Design review of a nanobody against a bacterial RNA pseudouridine synthase

The target, a bacterial RNA pseudouridine synthase or one domain of it: MKFRPPNQRHRPLSILHHEDSFVVVDKLPDFLSVPGRDADMDDCVVARIRELFPAARGSLAAHRLDMETSGLMVLGLTPDAHCHLSLQFEQRRVHKSYIALVEGIVEADAGHIELAFRVDVHNRPLQILDPIHGKRGITDWEVVERRPTNTRIRFIPHTGRTHQLRVHAAHPEGLGHPIIGDRLYGKPSSQGRMMLHSTTLTFHHPEDETQLKFEIPVPF

The starting nanobody: QVQLVESGGGLVQPGGSLRLSCAASGFIFSVYAMNWVRQPPGKGLEWVSGILGGNGLTTYADSVEGRFTIIRDNDKKMVYLQMTSLKTEDTAVYYCARYWGFIIGGRFKHEGQGTQVTVSS

The predicted pose of the binder on its target:
Amino acid sequence: MKFRPPNQRHRPLSILHHEDSFVVVDKLPDFLSVPGRDADMDDCVVARIRELFPAARGSLAAHRLDMETSGLMVLGLTPDAHCHLSLQFEQRRVHKSYIALVEGIVEADAGHIELAFRVDVHNRPLQILDPIHGKRGITDWEVVERRPTNTRIRFIPHTGRTHQLRVHAAHPEGLGHPIIGDRLYGKPSSQGRMMLHSTTLTFHHPEDETQLKFEIPVPF
Amino acid sequence: QVQLVESGGGLVQPGGSLRLSCAASGFIFSVYAMNWVRQPPGKGLEWVSGILGGNGLTTYADSVEGRFTIIRDNDKKMVYLQMTSLKTEDTAVYYCARYWGFIIGGRFKHEGQGTQVTVSS
């Protein structure tokens, strides 16, 4: 099961902040974080940042968002900054929150999800529950707004596993309410996109450890 | 060289309207989020409104939501702040800025000289 990003070259990337050592951006939905495996999958956040900042060195991406997910990303513009930011993610010093629209009405006001998933090697890129061999993901959530046919949820992940919020939302042992527009775990949306957006990002400046917080509006 | 030039300030009575302009140069305007921030007399900077590059989504501080409108024109490299229903507490020097976010540790800096808005009866 393979999904290809649409041509997005006509849509500019949005920069929220940059310094010599790092940049913060708002990733488009249906847009790659890093280059894809195929030769024609080279338009991505990393590629756009290299074009905008030709002096940038290293692998840049300290973390990824799924192709379908939009919102905040931070990238290092030097190898030292990339390393520092990557360590912050590994050490769980980065704090993130997301806004999503999920199918149906979520009755509880808040909750905690701790489930282990792994890639289904016979049905890539699907993630499947595996308490023994999977990697544990941790997500807190709270209802922001209940609508007639869907619920607006704030997700607060404490880990960054592949498809984590998508599988935690959809699985019956998790939230049990798939994210609207999720082509793998949910149903298509009328807006033609997955309704998941990275809205806040808190991390430490890679040079002086000052705490920085970014927040952006939700496009749905 | 990055330049942001604010204009359109002035003296206005409570309930009045004013439109601020910001002319930008020296950077790729369309990819940057743009913001209005203000400094009331004797106080620090406070964020007023922002508009993203790309999708053009807007945000507002609670104190101005419903009264102020931020607009960008990528072709002219301009940002505007349309202010209505002005109150005396809106009195401040207004700056436009490329950078947005809650500033922890004082990293927010304005790049222009600003424009004075005075609301008094």

The site comprised two target segments, Pro12 to Glu19 and His205 to Pro219, each part strand and part loop. Binder Val31 and Ala33 formed backbone hydrogen bonds with target Ile15, while binder Tyr32 lay against Ile15 and hydrogen-bonded to His18. Binder Leu52, Leu57 and Thr59 gathered around target Pro217. Numbering is sequential along each chain rather than following an antibody scheme. All structures, and all judgments of whether a mutation helped, hurt or preserved binding, were computed rather than measured.

1. When L52W, G54W and R107S were made, the binder was predicted to bind far worse than the starting design. Binder Leu52 had rested on target Pro217, Gly54 had grazed target Pro12, and Arg107 had formed salt bridges with target Glu19 and Asp208. The mutant could not be placed reliably on the target. Crowding by the tryptophans and loss of charge pairing were both plausible causes, and the starting design was kept.

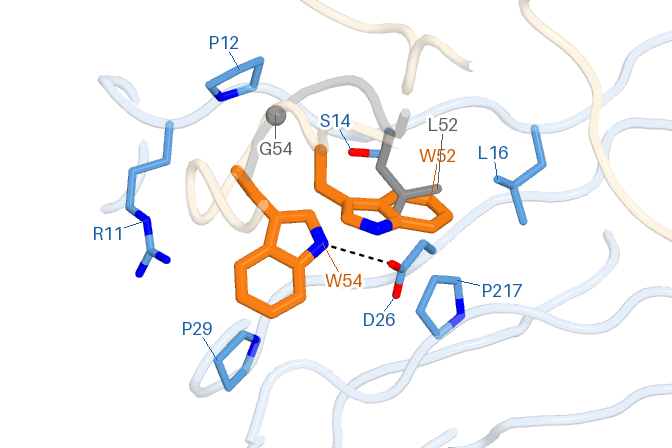
G54W and L52W near target Pro12, Ser14, Leu16 and Pro217, with old side chains gray, new ones orange and target residues blue. Throughout, dashed lines are the polar contacts of just the one model drawn; the text counts only contacts that most of the models share.

2. For the G53P and G106R mutant, the modelled interface bound better. Gly53 had hydrogen-bonded through its backbone to target Ser14, whereas proline rested against that residue. Position 106 made no lasting contact before or after. Binder Ile103 gained contact with target Phe214, and Ile104 left target Gln211. Proline may have stiffened its loop, though neither mutation was tested alone. This became the best design so far.

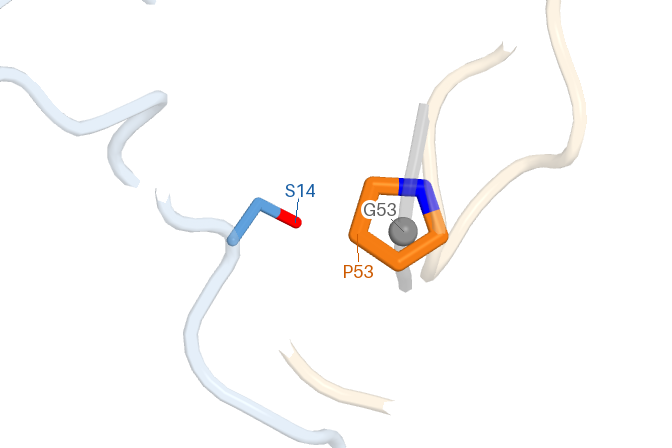
G53P beside target Ser14.

3. The computed effect of P53S with I104L was engagement comparable to the best design so far. Serine exchanged proline's packing for hydrogen bonds to target Ser14 and the Leu13 backbone, while either residue at 104 only brushed target Lys213. The new bonds may merely have repaid the cost of taking polar groups out of water. Neither mutation was kept.

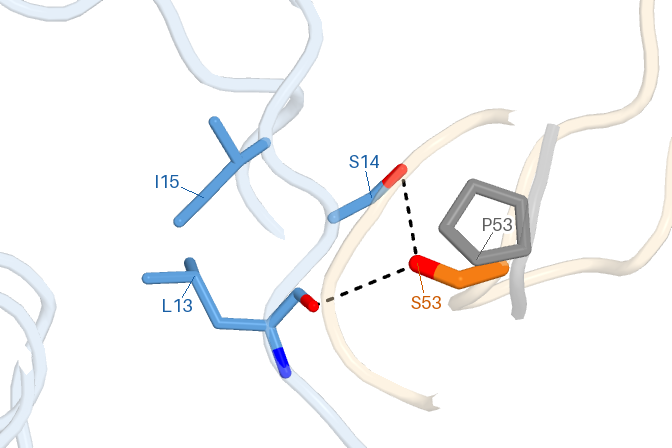
P53S with target Leu13, Ser14 and Ile15.

4. There was reason to expect that V31M with G105H made binding weaker. Met31 retained the backbone bond to target Ile15 and reached target Leu13 and Leu52. His105 met target Thr210 and Gln211, where glycine had made no stable contact, and binder Phe102 met target Glu215. These added contacts did not explain the decline, and both mutations were dropped.

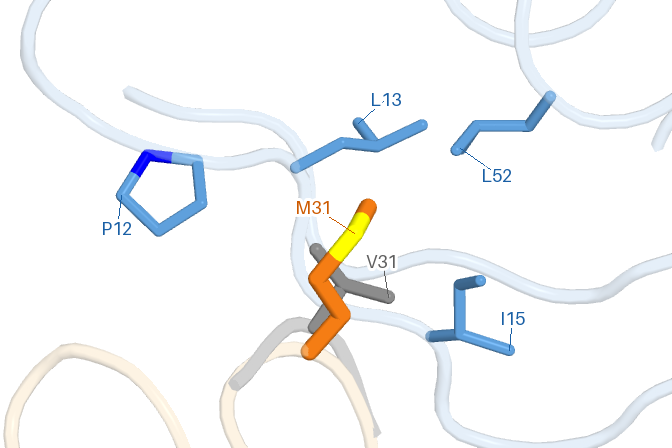
V31M among target Pro12, Leu13, Ile15 and Leu52.

5. Bearing V31K, the binder was predicted to bind far less strongly. Valine had supplied a backbone bond to target Ile15, but the lysine mutant yielded no trustworthy bound arrangement. A long, charged side chain probably suited the nonpolar surroundings of target Leu13, Ile15 and Leu52 poorly. Val31 stayed.

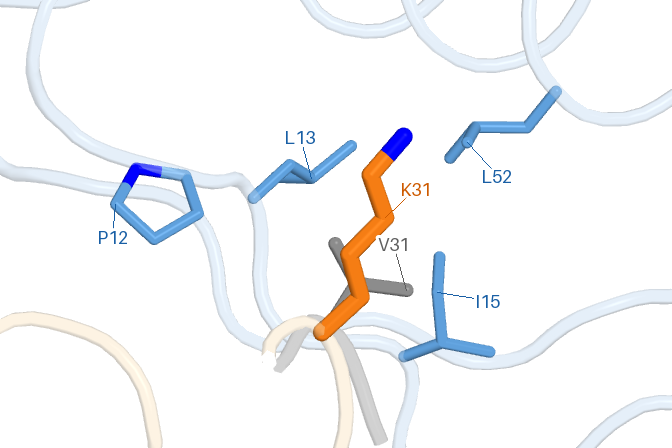
V31K with target Pro12, Leu13, Ile15 and Leu52.

6. When Y99F was made, predicted binding improved. Tyrosine had lain against target His17, and phenylalanine contacted both His17 and His18. Elsewhere, binder Arg106 gained a hydrogen bond to target His205 and a salt bridge with Asp208. Removing the hydroxyl may have let the ring settle against the histidines and shifted the adjoining loop. This became the best design so far.

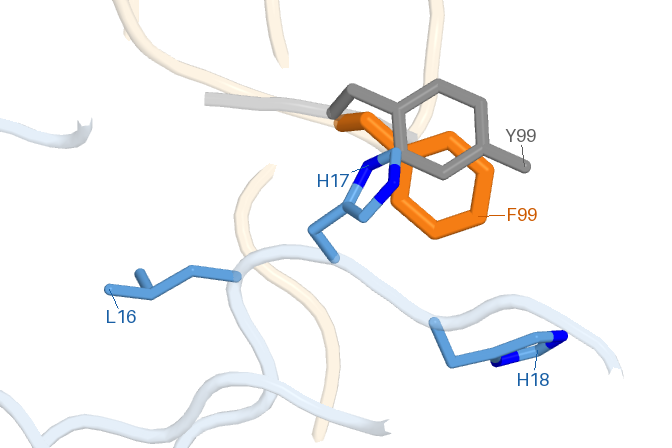
Y99F beside target Leu16, His17 and His18.

7. For the V31I, L57G and I104L mutant, the modelled interface bound worse. Leu57 had covered target Pro217 and Pro219, whereas glycine scarcely reached Pro217. Ile31 kept its backbone bond and added contact with target Leu52, position 104 moved from target Lys213 to Gln211, and binder Phe102 gained a backbone bond to Lys213. Losing nonpolar cover over the prolines was a plausible cause, but was not isolated. None was carried forward.

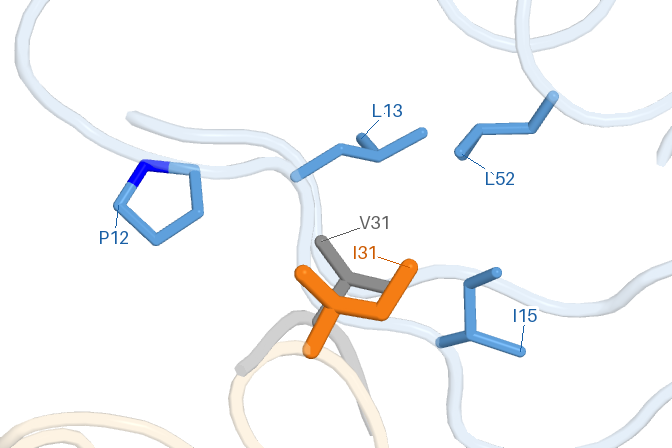
V31I among target Pro12, Leu13, Ile15 and Leu52.

8. F102Y left computed engagement comparable to the best design so far. Phenylalanine had only skimmed target Lys213 and Phe214, while tyrosine sat against Phe214 and Glu215. Binder Arg106, however, lost its salt bridge with target Asp208 and its contact with Leu212. Gains and losses may have cancelled, and the mutant was set aside.

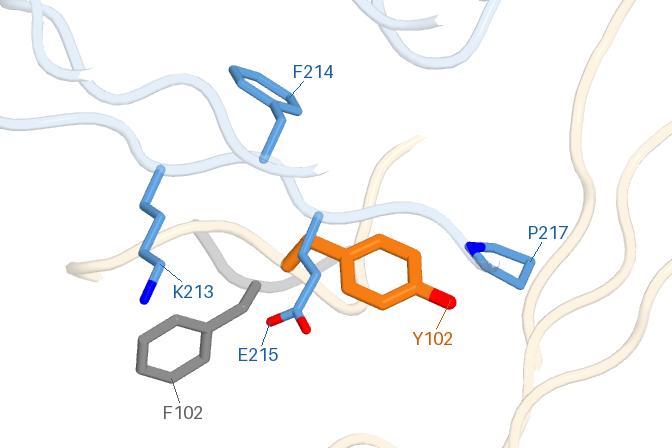
F102Y with target Lys213, Phe214, Glu215 and Pro217.

9. There was reason to expect that N55D made binding neither stronger nor weaker. Asparagine had lightly touched target Pro219, and aspartate formed a salt bridge with target Arg11. Charge pairs often yield little where water competes for them, which may have applied here. Asn55 was retained.

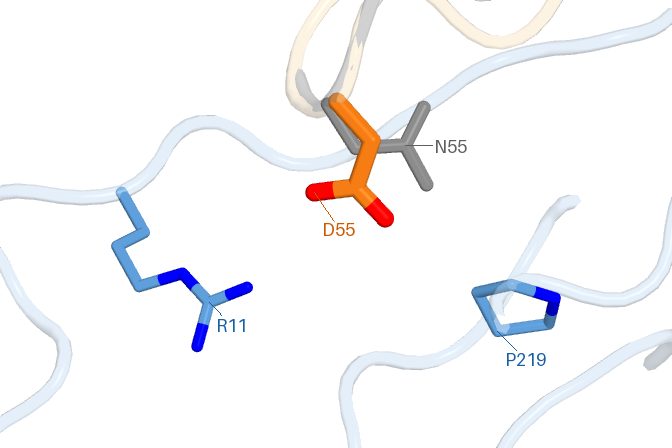
N55D with target Arg11 and Pro219.

10. Bearing I28P, F99Y and R106G, the binder had about the same predicted strength. Position 28 remained at the fringe of target Leu52, and Tyr99 gave up target His18. Removing Arg106 erased salt bridges with target Glu19 and Asp208, a hydrogen bond to His205 and contact with Leu212. Binder Ile104 also left target Lys213. Binder Arg107 took over the pairing with Asp208, perhaps compensating, though the contacts did not fully explain why these losses cost so little. The best design so far was unchanged.

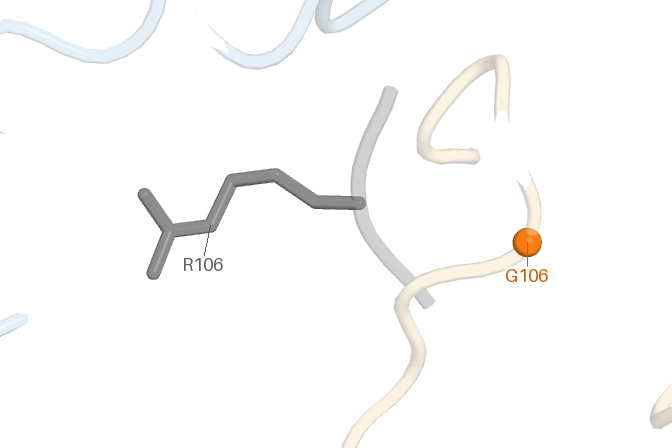
R106G, with the old binder laid onto the new pose and no target residue near enough to draw.

11. When V31T, P53A and I104P were made, the binder was expected to bind about equally well. Thr31 kept the bond to target Ile15, added one to the Leu13 backbone and touched target Leu52. Ala53 preserved contact with target Ser14 and added a backbone hydrogen bond to it, while Pro104 lost target Lys213. Threonine's similarity in size to valine may have made it acceptable. None was kept.

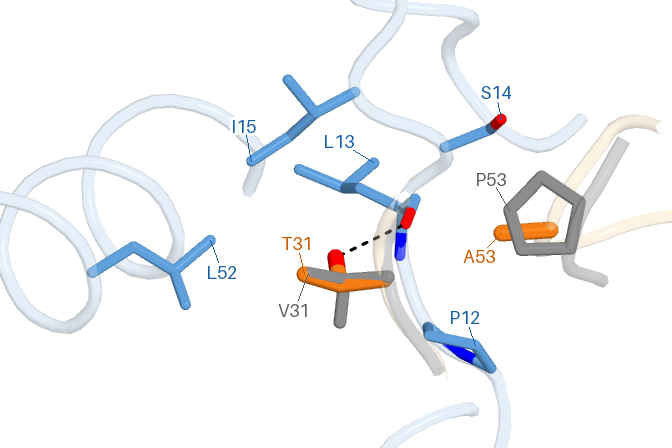
V31T and P53A near target Leu13, Ser14, Ile15 and Leu52.

12. For the A33L and F102Y mutant, the modelled interface bound worse. Leu33, like alanine, bonded to the backbone of target Ile15 and lay against Leu16, while Tyr102 made firmer contact with target Phe214. Because F102Y alone had been neutral in the same design, the decline pointed to A33L. The contacts showed no cause, but extra bulk may have strained the backbone pairing. The mutant was dropped.

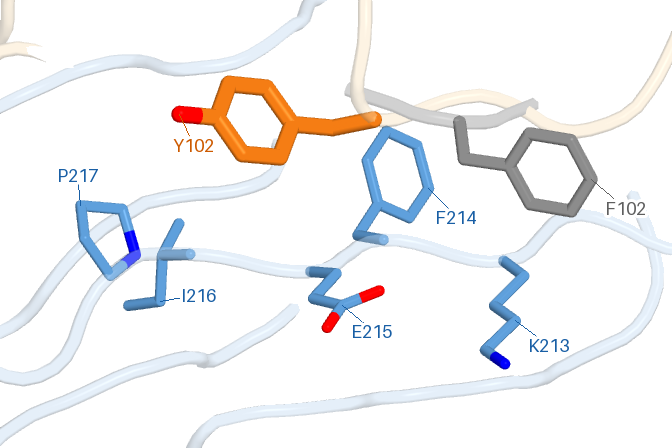
F102Y alongside target Lys213 to Pro217.

13. S30T, A33V and L57T together reduced computed engagement relative to the best design so far. Thr30 grazed target Leu13 as well as Pro12, and Val33 kept alanine's contacts. Thr57 held target Pro217 but lost Pro219, and binder Leu52 slipped off Pro217. Either crowding at 33 or thinner cover of the prolines would have fitted earlier results. None was carried forward.

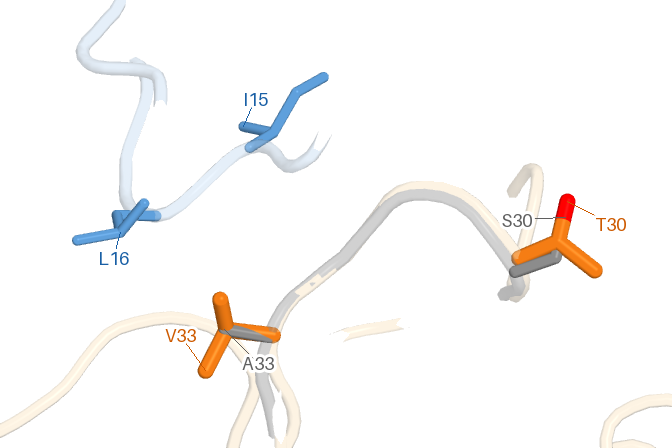
A33V and S30T with target Ile15 and Leu16.

14. There was reason to expect that I28P, W100K and F102Y made binding stronger. Position 28 still hardly reached target Leu52. Trp100 had made a backbone bond with target Leu16 and rested on Pro217, whereas lysine had no lasting contact. Binder Arg106 also lost target Leu212. In place of phenylalanine's glancing contacts, Tyr102 hydrogen-bonded to target His17 and Glu19 and nestled against His17, Leu212 and Phe214. Removing tryptophan may have let the loop reseat the tyrosine, but W100K was never tested alone. All three mutations were kept.

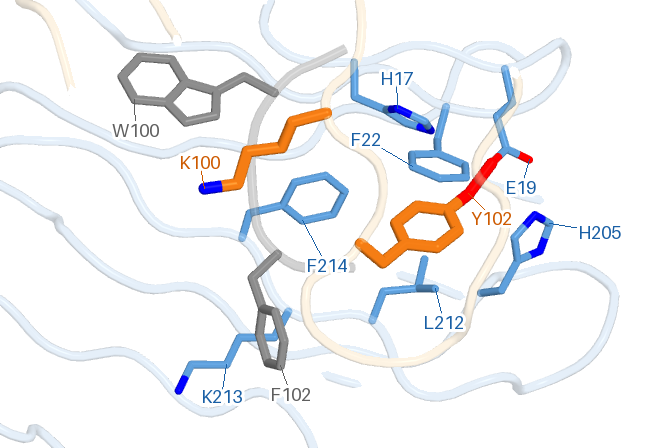
F102Y and W100K with target His17, Glu19, Leu212 and Phe214.

The best design overall carried I28P, G53P, Y99F, W100K, F102Y and G106R, and was predicted to bind far better than the start, with a confidently modelled interface.

Its sequence: QVQLVESGGGLVQPGGSLRLSCAASGFPFSVYAMNWVRQPPGKGLEWVSGILPGNGLTTYADSVEGRFTIIRDNDKKMVYLQMTSLKTEDTAVYYCARFKGYIIGRRFKHEGQGTQVTVSS

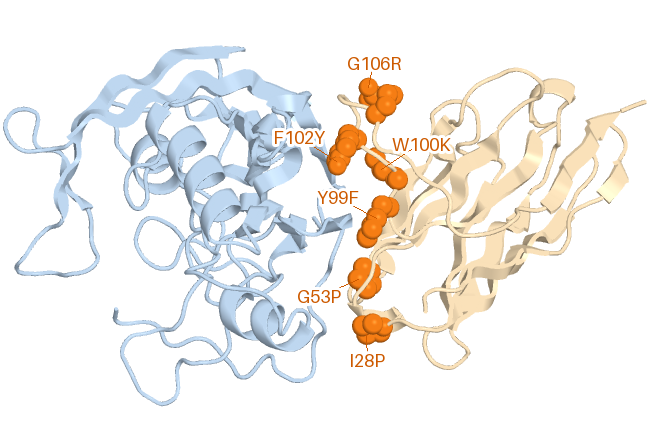
The final complex, with the target pale blue, the binder pale orange and side chains that differ from the start as orange spheres.

The predictions favored a binder that paired its backbone with both target strands, through positions 31 and 33 at target Ile15 and through Ile103 at target Lys213. They favored a compact side chain at 31, valine or possibly threonine, and alanine at 33. Aromatic binder residues suited the target histidines: Tyr32, Phe99 and Tyr102, whose hydrogen bonds and ring linked the two segments in the company of Pro28 and Lys100. Binder Leu52, Leu57 and Thr59 supplied largely nonpolar cover for target Pro217, with Leu57 extending to Pro219. Proline at 53 suited target Ser14, and serine or alanine appeared tolerable there. The changes to avoid were lysine at 31, added bulk at 33 and, on the weaker evidence of combined mutations, larger nonpolar residues at 31, smaller ones at 57, and tryptophans at 52 and 54 with loss of Arg107. Extra hydrogen bonds or salt bridges did not by themselves ensure stronger predicted binding.